The starting design is a 94-residue minibinder that sets a sheet and a helix against an mRNA interferase from Bdellovibrionales. All effects on binding described here are informed guesses from computed structures, and neither the structures nor the outcomes have been measured.

Target: MTDPHVNSPNFNVGEIWKVKLYPVRGSEQDGIRPCLIVSPNSMNHPLRTVIVVPLTSSPKAWPTRVNVLVKEAQSQACIEHIRSVSKERFIERLGTASEIEMAMTRKHLCAVFSP

Starting binder: SLEKKYLQAFESVQKKFPSKFKIKSVKLVEKDDDIGYSIFRFVVENKKGKIAEYDAKFSALGVELMLRPDSERSLSDKDLIAVMDRLDDYVKNN

Predicted starting complex, target first:
């Protein structure tokens, strides 16, 4: 297994990576999914884990879906699936979310926790 | 009505940024009252005369905009954030 840390200086907020995710029950999601790093660099750089939001290409208009482009293709951040993942699970950087995509994602994440 | 409130939110955007761009049209294109969202399509002409379409989704969690490749946009990221923030602020306070 290639260590994603060997050739990457850091995992930065806003980066989109291919991440190896395992389902809790093994019922689905045994593949690789793009994930958006939403934690700040003050956490990302020193810790062994980062906080991410998985992306999906199966569009829904649900309130918890925030649109994000991945290599010019439409994708959605599933903000209700926010989770911490080990840096060892990170495989390949796909890109970086734009300023507006991060702003939209942050506002929706905050709204979930600020009723 | 909730739709009327959202249309008024777009009017408030134009009032807040009267010389930066022009909102040419706004229309509801999709809604689902059970799930809890409404999607409006709005057309914006920038100062150079470039016109582009955007979708805004309104829900209990806030406002988000449909993204387009940079080459197809009439507004910068900064201006899109300002529009989104104004829409969201209007809805939360009215």
């Amino acid at each position: 297994m290639t260590d994603p840390h060997v050739n990457s200086p850091n995992f930065n907020v806003g980066e989109i990576w291919k991440v190896k995710l395992y389902p809790v029950r093994g019922s689905e999601q045994d593949g690789i999914r793009p994930c958006l790093i939403v934690s700040p660099n003050s956490m990302n750089h020193p810790l062994r884990t980062v906080i991410v939001v998985p992306l999906t290409s199966s569009p829904k208009a649900w309130p918890t879906r925030v649109n994000v482009l991945v290599k010019e293709a439409q994708s959605q951040a599933c903000i209700e699936h926010i989770r911490s993942v080990s840096k060892e699970r990170f495989i390949e950087r796909l890109g970086t979310a734009s300023e507006i995509e991060m702003a939209m994602t942050r506002k929706h994440l905050c709204a979930v926790f600020s009723p | 009505s909730l739709e009327k409130k959202y249309l008024q939110a777009f009017e408030s955007v134009q009032k807040k940024f009267p010389s930066k761009f022009k909102i040419k049209s706004v229309k509801l294109v999709e809604k689902d009252d059970d799930i809890g969202y409404s999607i409006f399509r709005f057309v914006v002409e920038n100062k150079k005369g470039k016109i582009a379409e955007y979708d805004a989704k309104f829900s209990a969690l806030g406002v988000e905009l449909m993204l387009r490749p940079d080459s197809e946009r009439s507004l910068s990221d900064k201006d899109l954030i300002a529009v989104m923030d104004r829409l969201d602020d209007y809805v939360k306070n009215n």

The binder's strands and loops meet the target's A61–T64 loop and R65–N67 strand, while its second helix lies along the target helix that runs through I100, M104 and K107. Every substitution below is in the binder. Each variant is compared with the reference, the best design so far.

The first variant combines I35Y and K57R. The binder's loop residue I35 rests on target W62, and K57, in the third strand, hydrogen-bonds to the target backbone at A61, W62 and R65. Predicted affinity decreases. Y35 and R57 preserve those interactions, with position 57 now leaning on target P63 instead of A61, so the contacts offer no clear explanation.

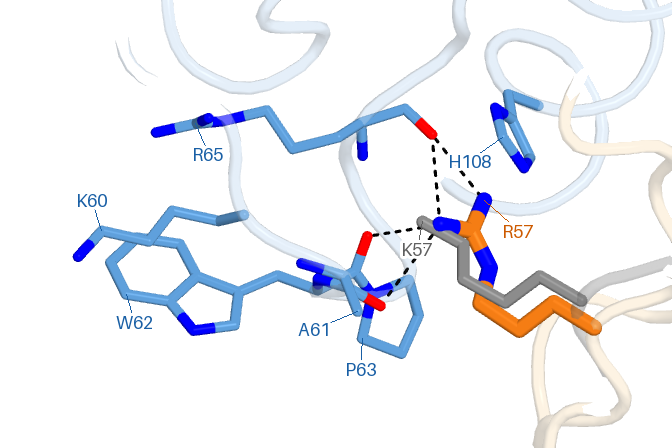
K57R near target A61, W62, P63 and R65, with the old side chain gray, the new one orange and target residues blue. Each close-up shows one of several predicted models, with close polar atoms joined by dashes; some don't hold up in repeat predictions, and the text doesn't count them.

D32N removes a charge from a first-strand position with no steady target contact. Predicted affinity is essentially unchanged. N32 makes no lasting contact either, and the design keeps D32.

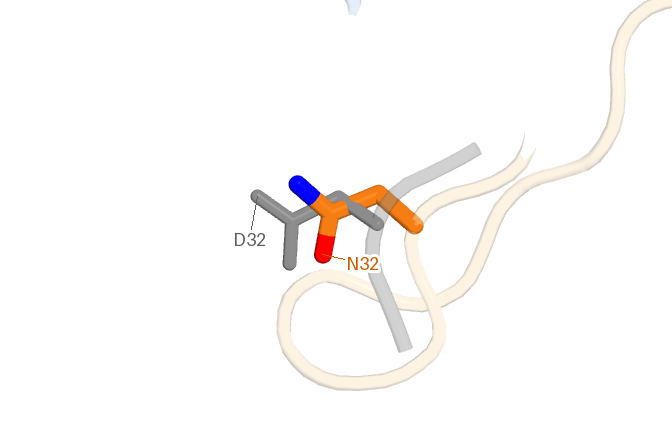
D32N, with no target residue near enough to draw.

Next, K57R is paired with E64Q. In the binder's fourth strand, E64 hydrogen-bonds to target N67 and lies against V66, M104 and H108. Predicted affinity increases, and this becomes the reference. R57 bonds to the target backbone at W62, P63 and R65, and Q64 at R65 and N67. Glutamine can donate hydrogen bonds as well as accept them, which plausibly suits an exposed backbone, though this variant cannot apportion the credit.

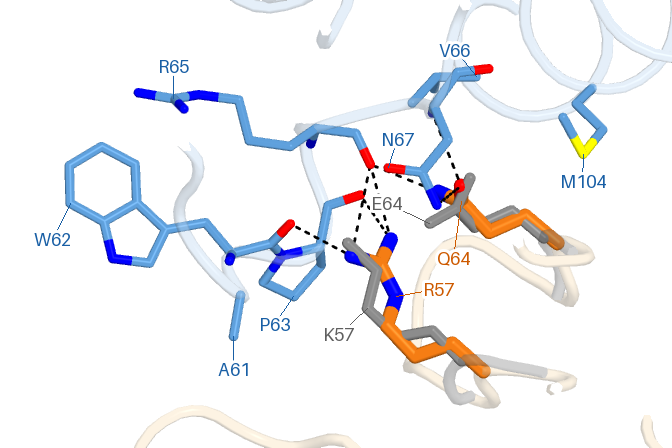
E64Q and K57R beside target W62, P63, R65, V66 and N67.

S59L, Q64I and L65A come together. The binder's S59 sits against target P63, Q64 bonds to the target strand, and L65 only grazes target M104. Predicted affinity decreases sharply, with no reliable pose found. Isoleucine cannot make glutamine's side-chain hydrogen bonds and leucine may crowd the target loop, but neither effect is isolated.

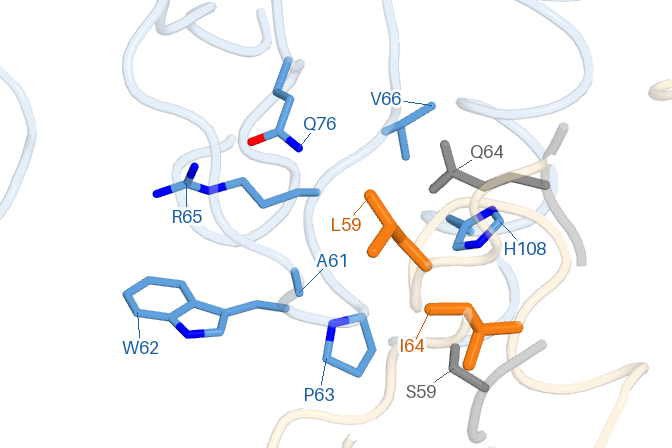
Q64I and S59L overlaid on the reference pose, near target P63, R65 and V66.

L65I accompanies D77H. The binder's L65 is peripheral, while D77, in the second helix, packs against target E99 and I100 and bonds to their backbone, despite sharing E99's negative charge. Predicted affinity holds roughly steady, so neither is kept. I65 stays peripheral, and H77 retains the packing without the hydrogen bonds. Relief of the repulsion may offset that loss.

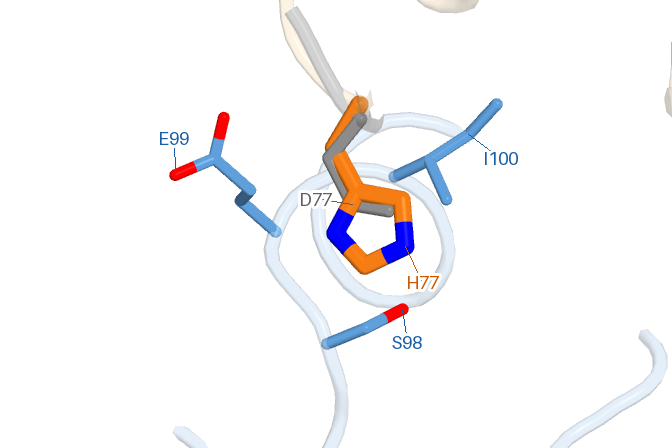
D77H next to target S98, E99 and I100.

L80W enlarges a helix residue that touches target I100. There is little change in predicted affinity, and leucine stays. W80 still meets I100, but the binder's M84 loses touch with target I100 and K107, and D77 loses its bond to I100. The extra bulk seems to be accommodated at its neighbours' expense.

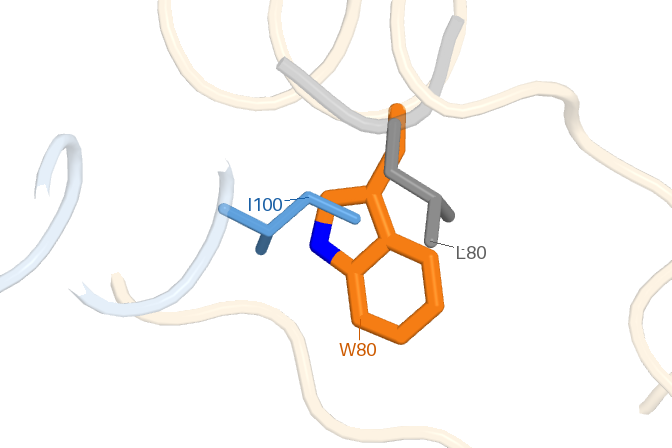
L80W beside target I100.

S19D adds a negative charge in a binder loop that has no steady contact with the target. Predicted affinity increases, making this the reference. D19 also stays clear of the target, so direct contacts do not explain the gain.

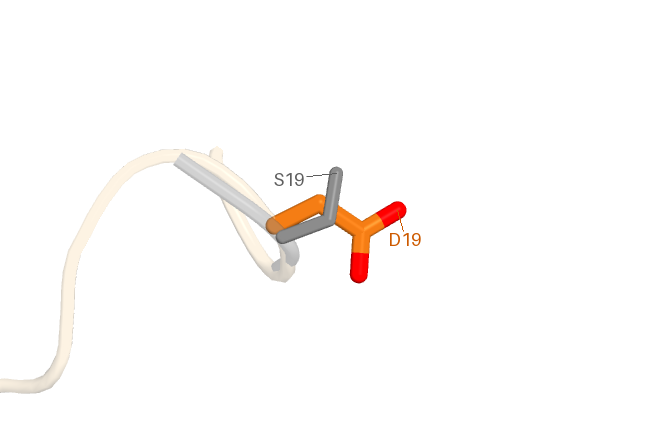
S19D, with no target residue within drawing range.

Another variant carries I35V, R57Q and I81F. The binder's I35 touches target W62, and its helix residue I81 meets target E99, I100 and A103. In this reference R57 bonds to target H108 as well as the W62, P63 and R65 backbone. The result is a decrease in predicted affinity. V35 keeps its contact and F81 loses E99, while Q57 bonds only to the target's A61 backbone. The thinner network at 57 is a reasonable suspect, though an unproven one.

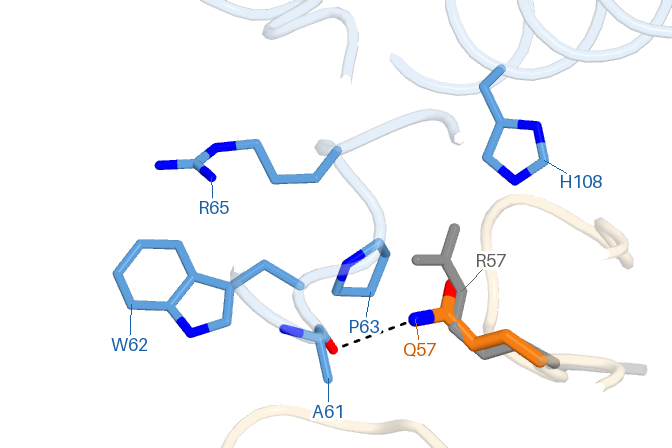
R57Q near target A61, W62, P63, R65 and H108.

D77I, I81H and M84E all alter the binder's helix face. D77 and I81 cover target E99 and I100, and M84 lies across target A103, M104 and K107. Predicted affinity decreases steeply, and the model cannot place the binder with confidence. Putting polar groups on a largely nonpolar patch while removing aspartate's hydrogen bonds could account for this collectively.

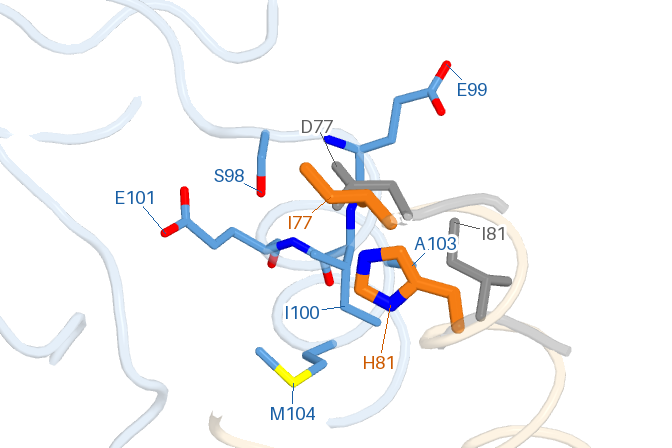
D77I and I81H overlaid on the reference pose, near target E99, I100 and A103.

Q64E, alone, restores the original glutamate where the binder's glutamine bonds to the backbone of target R65 and N67. This brings a large decrease in predicted affinity. E64 keeps the N67 backbone bond but loses the one to R65. A carboxylate cannot donate to a backbone carbonyl and is costly to bury near target V66 and M104, which probably explains the preference for the neutral amide.

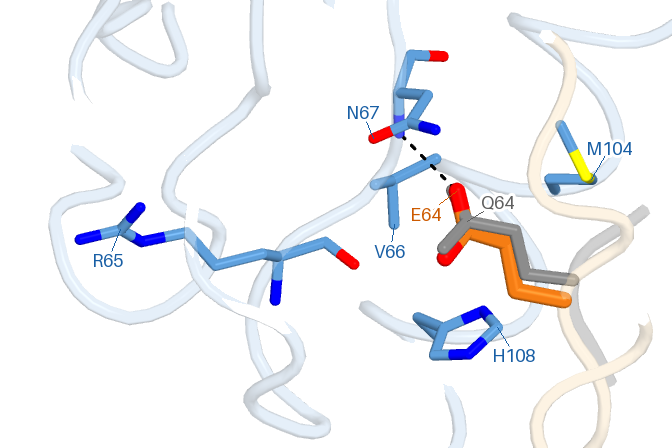
Q64E among target R65, V66, N67 and M104.

D77N, L80R and D89W are combined next. The binder's D77 and L80 both contact target I100, whereas D89 scarcely reaches target K107. Predicted affinity decreases greatly, and no dependable pose emerges. A charged arginine against nonpolar I100 looks unfavorable, but the other substitutions may contribute.

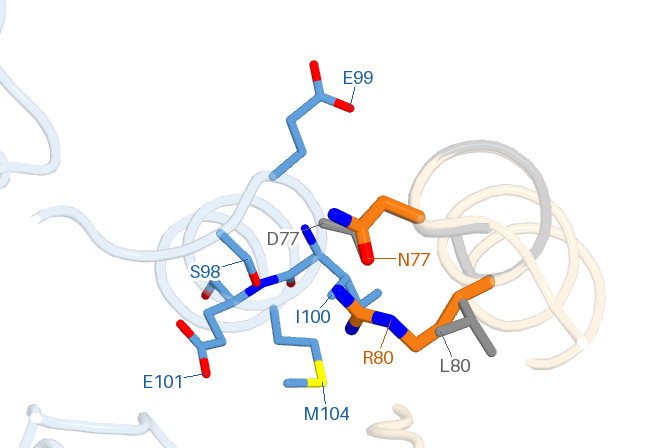
D77N and L80R overlaid on the reference pose, near target S98, E99 and I100.

I35V by itself shortens the binder side chain resting on target W62. Predicted affinity stays about level, and the reference stands. Valine still reaches the tryptophan, which suggests that the earlier loss with I35V, R57Q and I81F came mainly from positions 57 or 81.

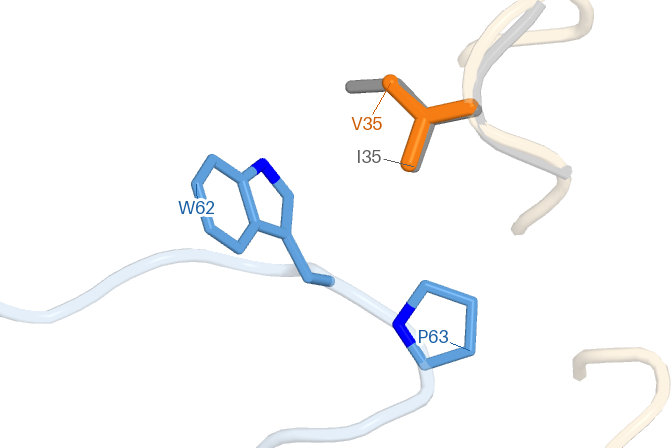
I35V beside target W62 and P63.

D77K reverses the charge of the binder residue that bonds to the backbone of target E99 and I100. Predicted affinity decreases substantially. K77 hardly touches E99, and the binder's L80 and I81 lose contact with target I100 and A103, respectively. The site is at the start of a target helix, where free backbone NH groups tend to welcome aspartate and disfavor a positive charge. Mostly neutral histidine, tolerated earlier, kept the packing that lysine gives up.

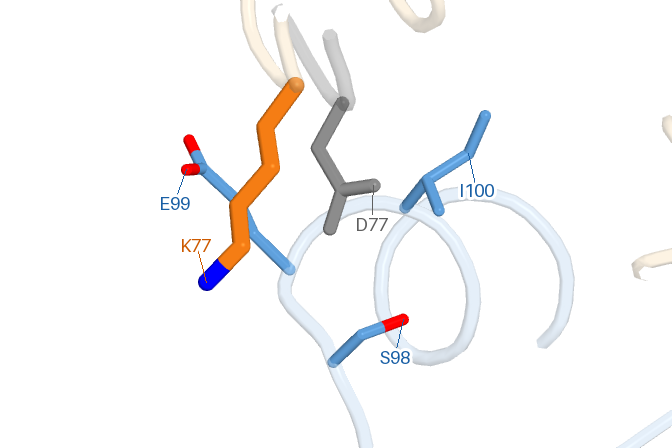
D77K near target S98, E99 and I100.

R57F arrives with L61I. The binder's R57 bonds to the target loop and H108, and its loop residue L61 nestles among target P63, T64, H108, A111 and V112. The decrease in predicted affinity is large. F57 lies against target A61, W62 and P63 without hydrogen bonding, and I61 no longer reaches A111. Either lost polar contacts or a poorer fit of the branched isoleucine could be responsible.

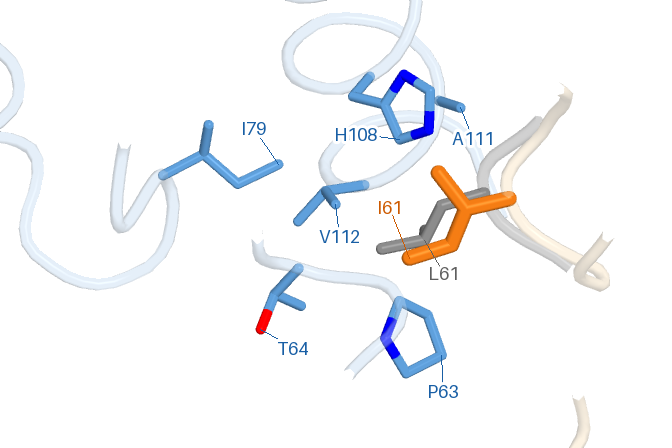
L61I among target P63, T64, H108, A111 and V112.

D88Y replaces a binder helix residue that forms a salt bridge with target K107. Predicted affinity barely moves, and D88 is retained. Y88 has no steady target contact, so this bridge appears dispensable, perhaps because the binder's D85 also pairs with K107.

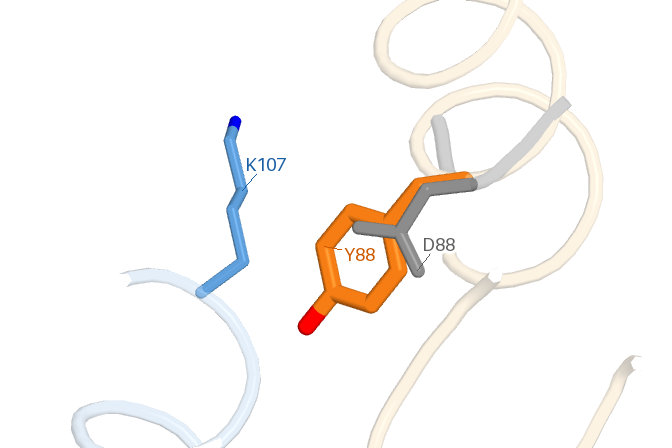
D88Y near target K107.

I35Y returns alongside V63I and L87M. The binder's I35 rests on target W62, V63 in the fourth strand brushes target M104 and H108, and L87 in the helix has no steady target contact. Predicted affinity increases, and all three enter the reference. Each new residue has the same partners as before, or still none. Elsewhere, binder Y37 gains contact with target P63, R57 bonds to the target's A61 backbone, and D77 bonds to target S98. A subtle reseating may be the cause. I35Y was also in an earlier variant that lost ground, so it cannot simply take the credit.

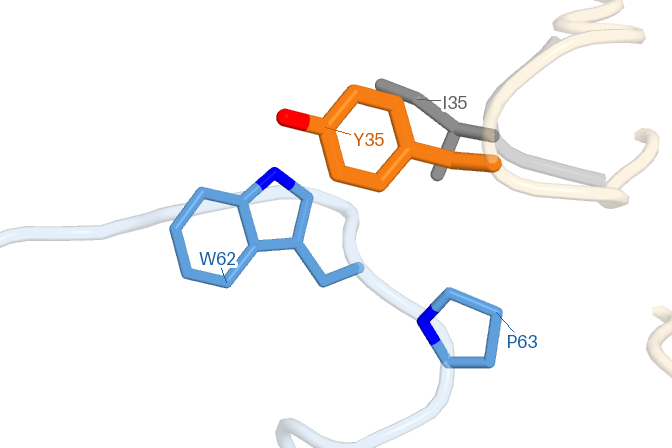
I35Y beside target W62 and P63.

R57N shortens the binder side chain that now bonds to target H108 and the backbone of A61, W62, P63 and R65. Predicted affinity decreases sharply. Of those bonds, N57 keeps only the one to A61, as glutamine did. Reach and a positively charged donor group probably both matter, since lysine and arginine span this loop while the amides do not.

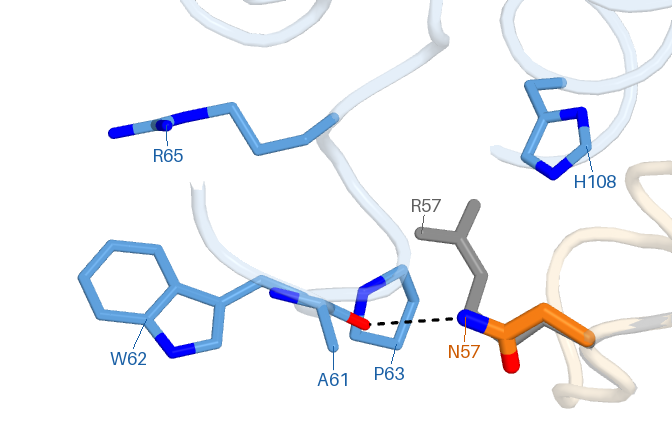
R57N near target A61, W62, P63, R65 and H108.

The best design overall carries S19D, I35Y, K57R, V63I, E64Q and L87M. Its predicted affinity is far higher than the starting design's, and its interface is modelled with confidence.

Final binder: SLEKKYLQAFESVQKKFPDKFKIKSVKLVEKDDDYGYSIFRFVVENKKGKIAEYDARFSALGIQLMLRPDSERSLSDKDLIAVMDRMDDYVKNN

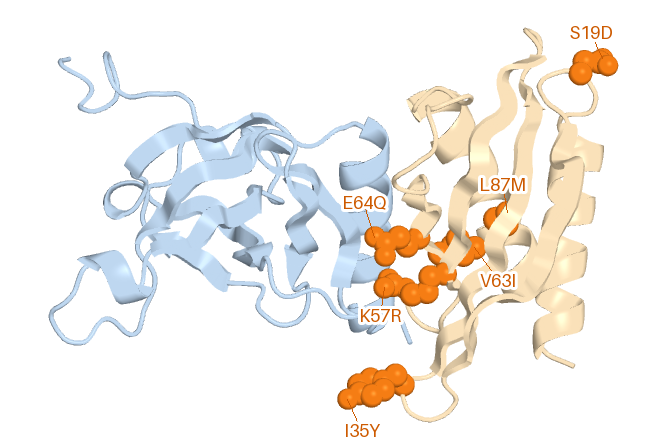
The final complex, with the target pale blue, the binder pale orange and side chains that differ from the start as orange spheres.

Against this target, the predictions favor side chains that satisfy exposed backbone. Binder position 57 suits a long, positive donor such as arginine for the target's A61–R65 stretch, position 64 suits neutral glutamine for target R65 and N67, and position 77 suits aspartate at the start of the target helix. Single substitutions support all three: avoid asparagine at 57, glutamate at 64 and lysine at 77, even though the nearby target E99 makes lysine look attractive.

Around those anchors, the favored designs keep nonpolar packing, with binder L61 against target P63, A111 and V112, and binder L80, I81 and M84 over target I100, A103 and M104. Charged residues at 80 or 84 are best avoided, though that evidence comes only from combined substitutions. The predictions are more forgiving of valine at 35, tryptophan at 80 and loss of the salt bridge at 88, none of which brings a gain alone.